# Design review of a minibinder against an IclR-type HTH protein

The starting design was a 67-residue, three-helix minibinder modelled against an HTH iclR-type domain-containing protein. All structures and binding outcomes described here were computed, not measured.

Target sequence: MHQTTIFREALGDSPVIRVLDFLIEGRGLDYSLSDIAENAGIGWTTLHRIWGKLIKLKMIKPTRQIGRAKLFKLNEENQAIKALIKLYDTLLYQGSEKYFSEQGIVVSQKQGVAH

Starting binder sequence: MEYLLYLLYSFFDLKENITEEDIKELEKLVKIVKKLIKKEKDEFNKRRYKMLLKQVKRFLEEVKANQ

The predicted pose of the binder on its target:
């Protein structure tokens, strides 16, 4: 089975997109670099290649250190990240609308009535 | 997957205005995601469900601590 998400389908399947996909999906949590590489499905060398840019553009920020491992999270204070999250959530809504219709599953939604 | 993630993030926006009914819905979501994890055979999607479960549980703990 190919590893894809609605975010990757919409914006392409690049290392940067894979990392952002994971971090946006797991917003509010922090991760080590090895966790990010593993869950994004990219190699360690690839993550290191793009990491400096992500930090420089303030797309990610450090949070804490556990032992020798530094943890990082999505920088939700960055206006560009806020806009990206809005796009991400819009894509989720569009995908959920199709899935919901096809599966006939009804689950309550805060922003609307689902039956 | 998309529906469950969208639903969860909708609750994040309500943080301090979470009602008892909302907590019940989140507890239902925990049960749904646990069942999905057991049924999911694709390791990529299983990891995504496990992360979703972790987020729902952490959010519930935070909300209940603020009551």
């Amino acid at each position: 089975m190919h590893q894809t998400t609605i975010f990757r389908e919409a914006l392409g399947d690049s290392p940067v997109i894979r990392v952002l996909d994971f971090l946006i999906e797991g917003r509010g949590l922090d991760y080590s670099l090895s966790d990010i590489a593993e869950n994004a499905g990219i190699g360690w060398t690839t993550l290191h290649r793009i990491w400096g840019k992500l930090i420089k553009l303030k797309m990610i920020k450090p949070t804490r250190q556990i032992g020798r491992a530094k943890l990082f999270k999505l920088n939700e204070e960055n206006q560009a990240i806020k806009a990206l999250i809005k796009l991400y959530d819009t894509l989720l809504y569009q995908g959920s609308e199709k899935y919901f219709s096809e599966q006939g599953i009804v689950v309550s939604q805060k922003q609307g009535v689902a039956h | 997957m998309e529906y469950l993630l969208y639903l969860l993030y909708s609750f994040f926006d309500l943080k301090e205005n979470i009602t008892e009914e909302d907590i019940k819905e989140l507890e239902k979501l925990v049960k749904i995601v646990k069942k999905l994890i057991k049924k999911e055979k694709d390791e990529f999607n299983k990891r995504r469900y496990k992360m979703l479960l972790k987020q729902v549980k952490r959010f519930l703990e935070e909300v209940k601590a603020n009551q």

The binder sat on the target mainly through helices 1 and 3. On helix 1, E2, L5, Y6 and Y9 gathered around target L92, and Y9 hydrogen-bonded to the backbone of target E25. On helix 3, F44 lay against the target's N-terminal segment, R48 formed a salt bridge with target E25, and M51, K54, Q55 and R58 followed the target's surface from F22 to L29. Helix 2 added a salt bridge between D22 and target K110.

## 1. L7I/Q55V

L7I/Q55V reduced predicted binding, so the starting design remained the current lead. I7 touched target Q109 as leucine had. V55 stayed against target G26 and L29, but its nonpolar side chain could not keep glutamine's hydrogen bond to the target E25 backbone. Both new residues are β-branched, which may also have suited their helices poorly.

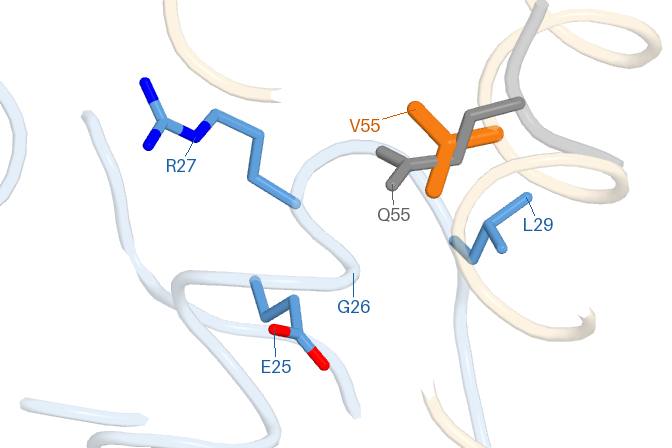
Q55V beside target E25, G26, R27 and L29, with the old side chain in gray, the new one in orange and the target's residues in blue. These views use one predicted model apiece and draw its polar contacts as dashes; the text follows the consensus of the predictions, so the two can differ.

## 2. F12Y/Q55M

F12Y/Q55M was computed to be favorable and became the current lead. Y12 kept the aromatic contact with target R27. M55 gave up the backbone hydrogen bond, as valine had, but lay against target E25 as well as G26 and L29. Binder L14 eased away from target K110, and M51 from target G26. A long, flexible hydrophobic side chain may fit here better than a short one, although the gain could also have come from Y12.

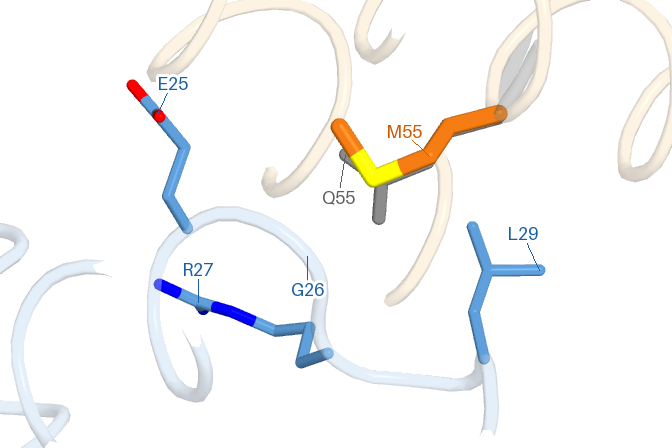
Q55M with target E25, G26, R27 and L29.

## 3. I18F/R58Q

Predicted binding was reduced with I18F/R58Q, and the pair was dropped. Binder loop position 18 had no lasting target contact as either residue. R58 had rested on target L29, whereas the shorter glutamine only grazed G28 and L29, a plausible cost. New backbone hydrogen bonds from binder E2 and Y3 to target S96 apparently did not compensate.

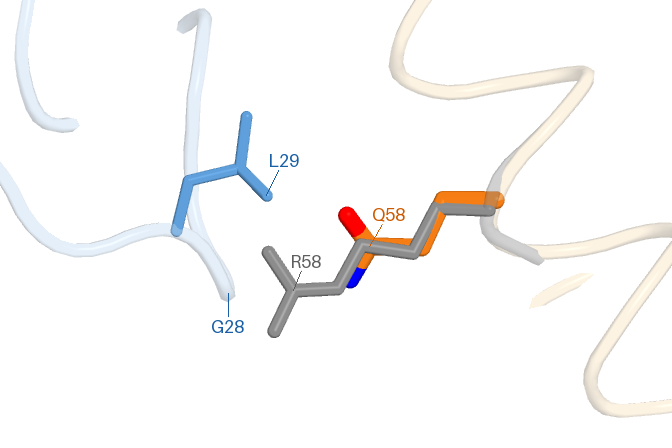
R58Q near target G28 and L29.

## 4. Y3H/F44N

Y3H/F44N was computed to be strongly unfavorable and was not kept. Y3 had lain against target S96 and F100; H3 met Y99 and F100, with a backbone hydrogen bond to S96. N44 lost phenylalanine's contacts with target Q3, T4 and T5, and binder R48 no longer nestled against target T5 and E25. Loosening of this end of helix 3 is a likely contributor.

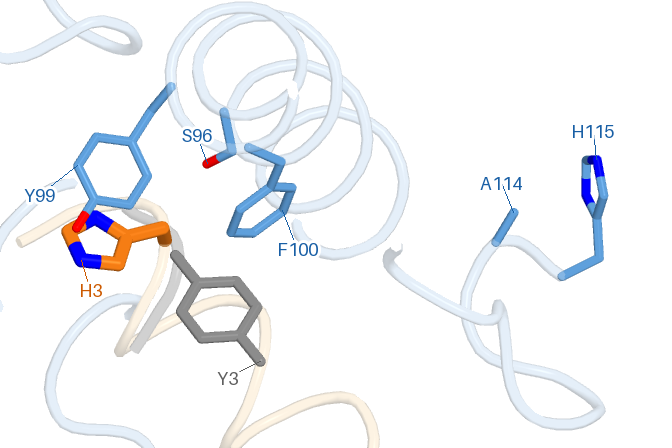
Y3H with target S96, Y99 and F100.

## 5. E25R/R48M

The binder substitutions E25R/R48M greatly reduced predicted binding and were discarded. The variant could not be placed reliably on the target. The binder's own E25 had made no persistent target contact, while R48 had touched target T5 and formed the salt bridge with target E25. Methionine cannot supply that charge, which is the more direct explanation, though it was not tested alone.

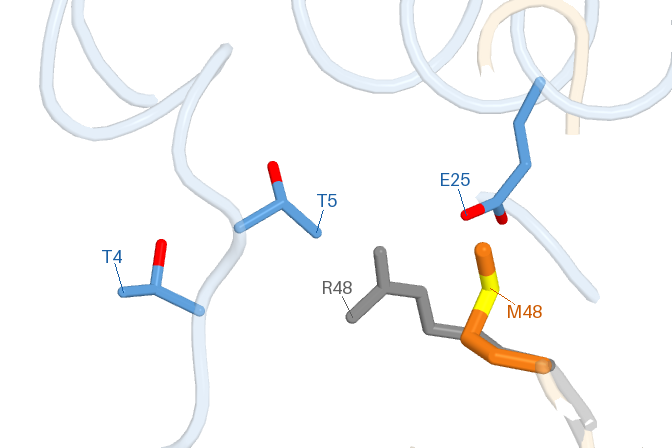
R48M laid onto the earlier design's pose, with target T4, T5 and E25.

## 6. Y9W/E25K

With Y9W/E25K, predicted binding was sharply reduced, and the current lead stood. No well-defined complex emerged. Y9 had fitted among target E25, R27 and L92 while hydrogen-bonding to the E25 backbone, and tryptophan may have been too bulky there. This step also reversed the charge of binder E25, as step 5 had, so an indirect cost from that change remains possible.

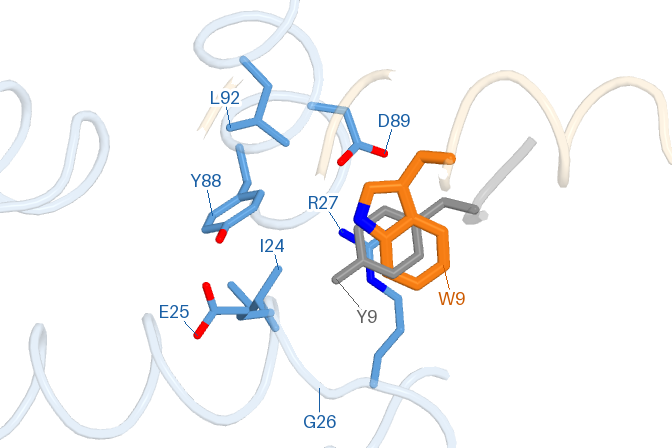
Y9W among target E25, R27, Y88, D89 and L92.

## 7. E2I/L14T

E2I/L14T was computed to be highly unfavorable and was set aside. Its position on the target was uncertain. Beforehand, E2 had leaned on target L92 and L14 had only brushed target K110, contacts too modest to explain so large an effect.

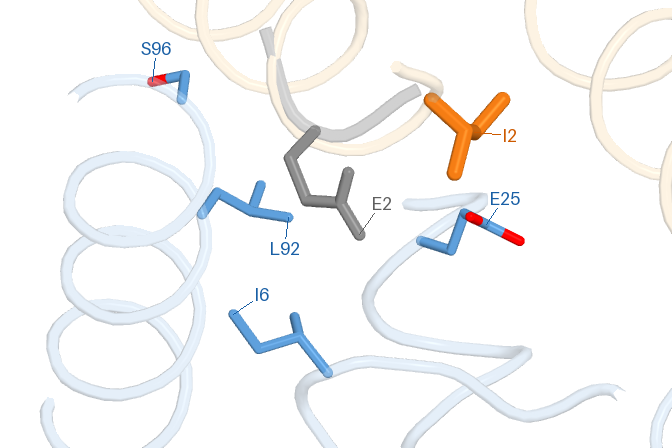
E2I superimposed on the earlier design's pose, with target I6, E25, L92 and S96.

## 8. E2M/Y3M

A large reduction in predicted binding followed E2M/Y3M, and neither substitution was retained. In the current lead, E2 touched target L92 and Y3 touched target S96 and F100; the variant had no dependable placement. Steps 7 and 8 both made position 2 hydrophobic, suggesting a role for glutamate, whose negative charge generally suits the start of a helix.

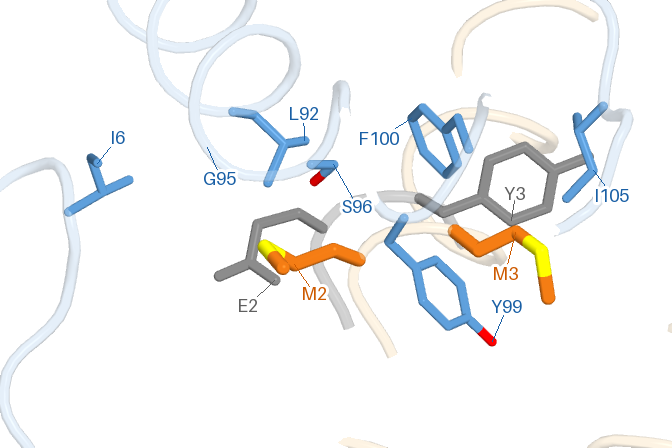
E2M and Y3M with target I6, L92, S96, Y99 and F100.

## 9. L5Y/T19N

L5Y/T19N improved predicted binding, and both substitutions were carried forward. L5 had touched target E25 and L92, whereas Y5 kept only E25. Binder loop position 19 stayed clear of the interface, and Y3 gained a backbone hydrogen bond to target S96. Helix 1 may have settled more comfortably, but the contacts do not clearly account for the gain.

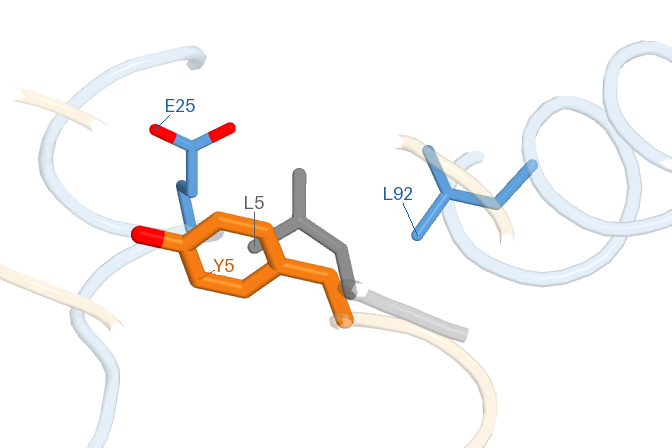
L5Y beside target E25 and L92.

## 10. Y3F/I18F

Predicted binding was greatly reduced by Y3F/I18F, leaving the current lead in place. F3 preserved tyrosine's contacts with target S96 and F100, including the backbone hydrogen bond, and F18 made no lasting contact with the target. The interface offers no explanation; an effect of the larger loop residue on the binder's own fold is one possibility.

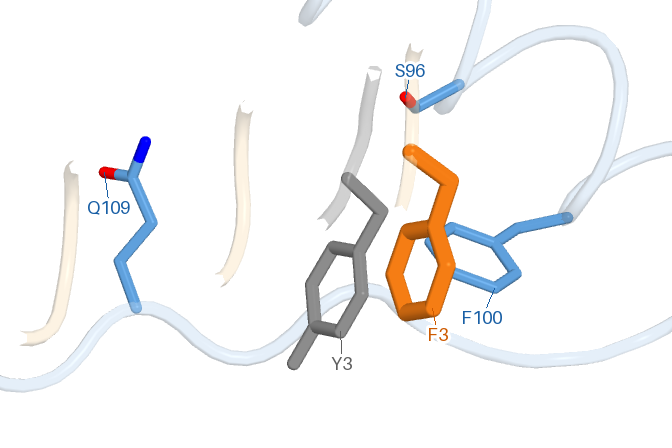
Y3F with target S96, F100 and Q109.

## 11. Y6W/F44Y

Y6W/F44Y was computed to be strongly unfavorable and went no further. W6 kept target L92 and Y93 but exchanged D89 for Q109. Y44 hydrogen-bonded to target R8 in place of phenylalanine's close fit against Q3, T5 and R8. As in step 4, a more polar residue at position 44 lost that fit, which may have contributed alongside the added bulk at position 6.

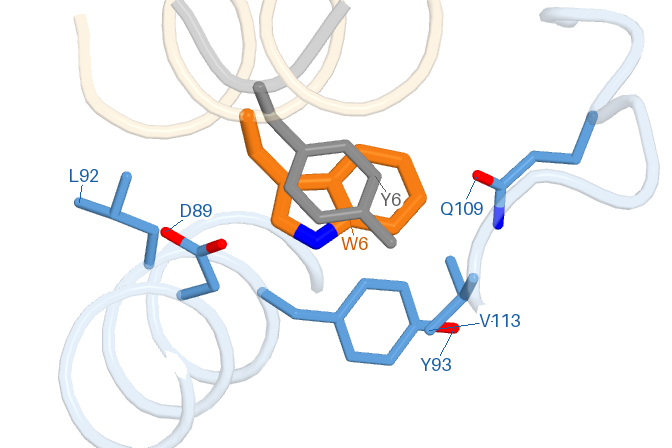
Y6W with target D89, L92, Y93 and Q109.

## 12. Y6L/Y9R

Y6L/Y9R reduced predicted binding severely and was rejected. The binder no longer had a reliable position on the target. Together, the tyrosines had covered target E25, R27, D89, L92 and Y93. Removing both rings probably stripped away much of this packing, and R9 may also have been repelled by target R27.

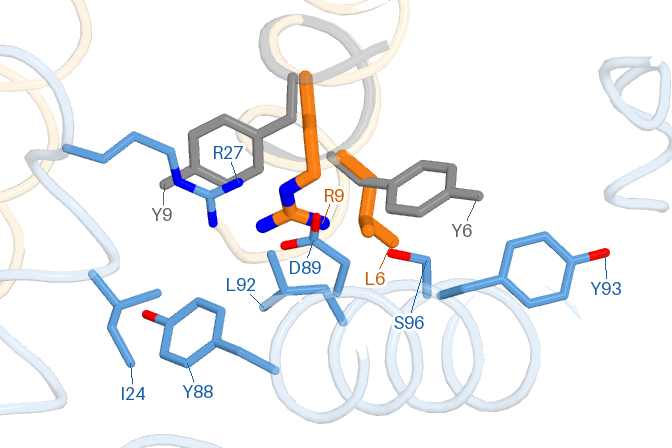
Y9R and Y6L laid onto the earlier design's pose, with target R27, Y88, D89, L92 and Y93.

## 13. Y3F/R58Q

The computed effect of Y3F/R58Q was unfavorable, so the current lead was retained. F3 kept its backbone hydrogen bond to target S96 and its contact with F100, but no longer lay against S96. R58 had hydrogen-bonded to the target G28 backbone and rested on L29, while Q58 scarcely reached either. Together with step 3, this suggests that arginine's reach was useful.

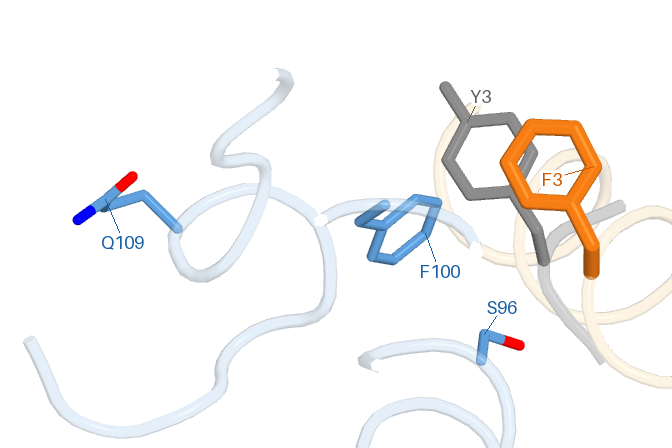
Y3F alongside target S96, F100 and Q109.

## 14. Y5L/Y9F

Predicted binding was reduced with Y5L/Y9F, which was not adopted. Restoring L5 recovered the contact with target L92, while binder Y3 lost its backbone hydrogen bond to target S96. F9 kept tyrosine's neighbours and added target D89, but lacked the hydroxyl to bond with the target E25 backbone. Either missing hydrogen bond could have mattered.

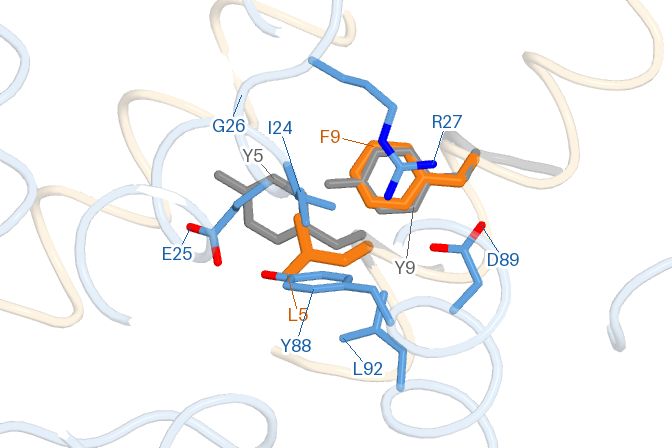
Y9F and Y5L with target E25, R27, D89 and L92.

## 15. Y5A/M55Q

Y5A/M55Q was computed to be very unfavorable and was dropped. A5 lost target E25 and only skimmed L92. Q55 kept target G26 and L29 but traded its E25 contact for a hydrogen bond to the R27 backbone. The binder shifted, and R58 also bonded to that backbone, leaving target G28 and L29. The new polar contacts seemingly could not replace the lost packing.

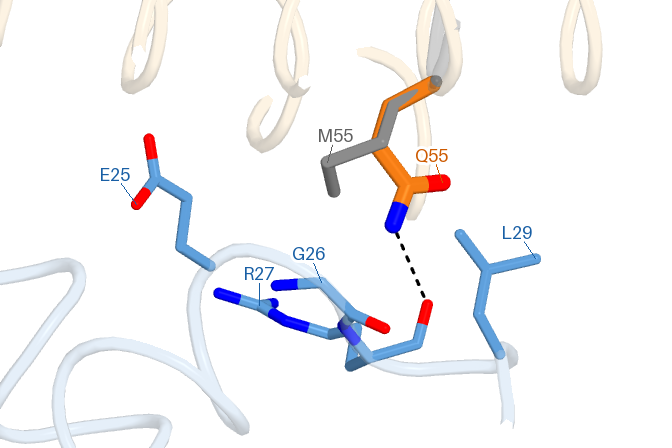
M55Q with the old binder laid onto the new pose, beside target E25, G26, R27 and L29.

## 16. Y3F/D13Q

Predicted binding was improved by Y3F/D13Q, which became the current lead. The binder shifted on the target: position 3 moved from target S96 and F100 to Y99 and Q103, and Q13 reached target V107, whereas D13 had had no stable partner. Binder Y5 left target E25 for L92 and I6, hydrogen-bonding to the I6 backbone.

In this arrangement, binder Y6 lay against target Y99, F100, Q103 and I105, and E2 formed a salt bridge with target K98. Y12 held the hydrogen bond to the target E25 backbone that Y9 had made. Since Y3F had been part of unfavorable pairs in steps 10 and 13, the gain may reflect Q13 or the combination, but neither substitution was isolated.

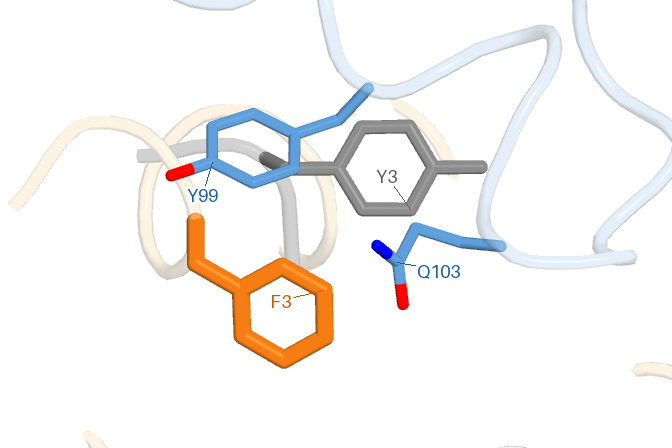
Y3F with the old binder laid onto the new pose, beside target Y99 and Q103.

## 17. N17D/I32M

N17D/I32M was computed to be unfavorable and was not carried forward. D17 lost asparagine's faint contact with target K110, and M32 lost isoleucine's contact with target I105. The binder moved again, with F3 returning to target S96 and F100 and Y5 releasing target I6. This partial reversal suggests that I32, N17 or both helped to hold the newer arrangement.

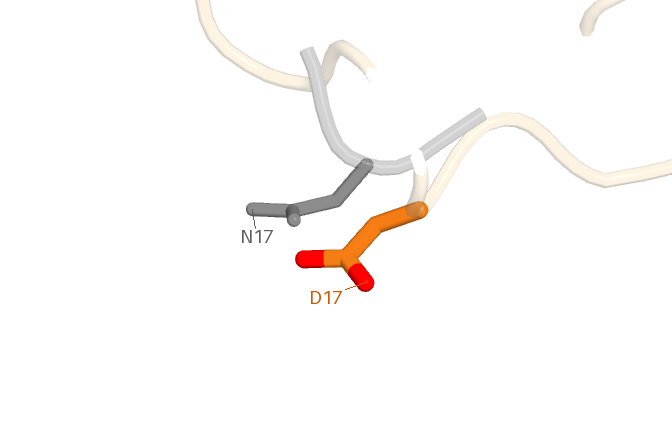
N17D with the old binder laid onto the new pose and no target residue near enough to be drawn.

## 18. L8N/R48L

L8N/R48L greatly reduced predicted binding and was discarded. No trustworthy placement was found. L8 had lain against target E25 and L92, and R48 had paired with the charge of target E25. The variant put a polar group at a packing position and removed the salt bridge, either of which could have been costly.

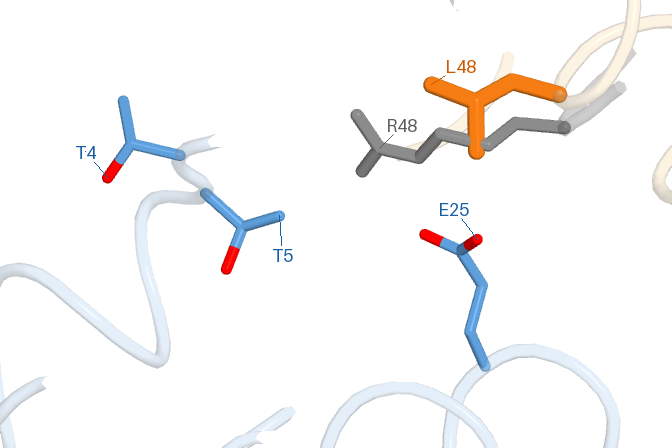
R48L superimposed on the earlier design's pose, with target T4, T5 and E25.

## 19. E2K/R48K

With E2K/R48K, predicted binding was much reduced, and the current lead stayed. The complex was poorly defined. E2 had touched target Y99 and paired with K98, which lysine would be expected to repel. K48 kept a positive charge but lacked arginine's broad guanidinium group for engaging target E25. The two effects could not be separated.

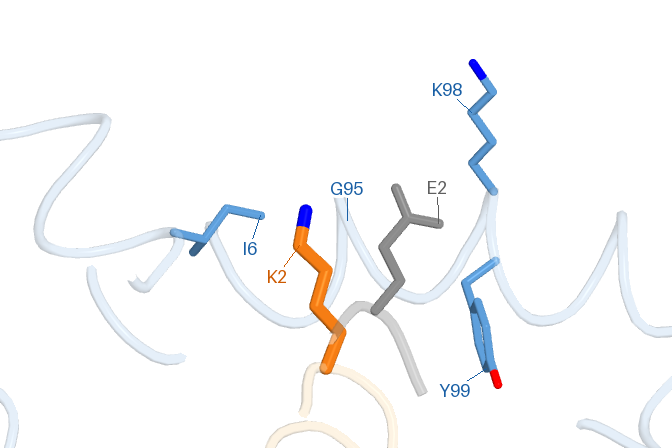
E2K with target I6, G95, K98 and Y99.

## The final design

The best design overall came from step 16 and carried Y3F/L5Y/F12Y/D13Q/T19N/Q55M. Its predicted binding was greatly improved over the start, and its interface was modelled with confidence.

Final binder sequence: MEFLYYLLYSFYQLKENINEEDIKELEKLVKIVKKLIKKEKDEFNKRRYKMLLKMVKRFLEEVKANQ

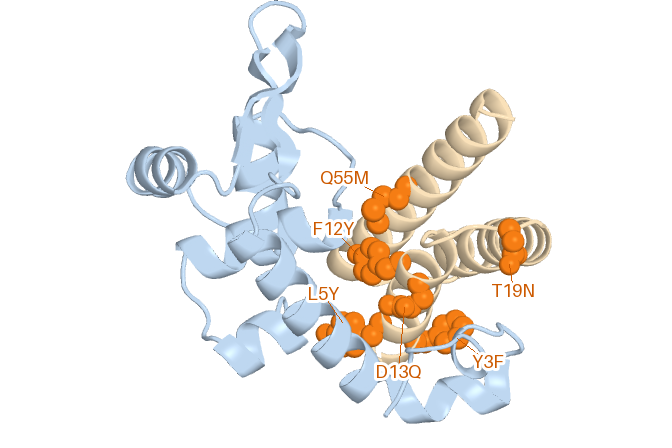
The whole final complex, with the target in pale blue, the binder in pale orange and the side chains that differ from the start as orange spheres.

## What this target wants from a binder

The predictions favor an aromatic-rich face on helix 1. F3, Y6 and Y9 covered the target from D89 to I105, Y5 and L8 met target L92, and Q13 reached target V107. Tyrosine appears well suited to binder positions 5, 6 and 12, where it combined packing with hydrogen bonds to the backbones of target I6, I105 and E25, respectively. From helix 2, I32 added a hydrophobic contact with target I105.

On helix 3, the predictions favor phenylalanine at 44 against target Q3 and T5, arginine at 48 for target E25, methionine at 55 along target E25, G26 and L29, and arginine at 58 reaching L29. An acidic residue at binder position 2 complements target K98. Binder D22, M51 and K54 also contacted the target but were never varied.

The predictions argue against hydrophobic or positive residues at position 2, replacement of R48, more polar residues at 44, and shorter side chains at 5, 55 or 58. Tryptophan at 6 or 9, and removal of both rings, also accompanied large predicted losses, although these were tried before the shift in step 16. Because every step paired two substitutions, each of these preferences remains an inference.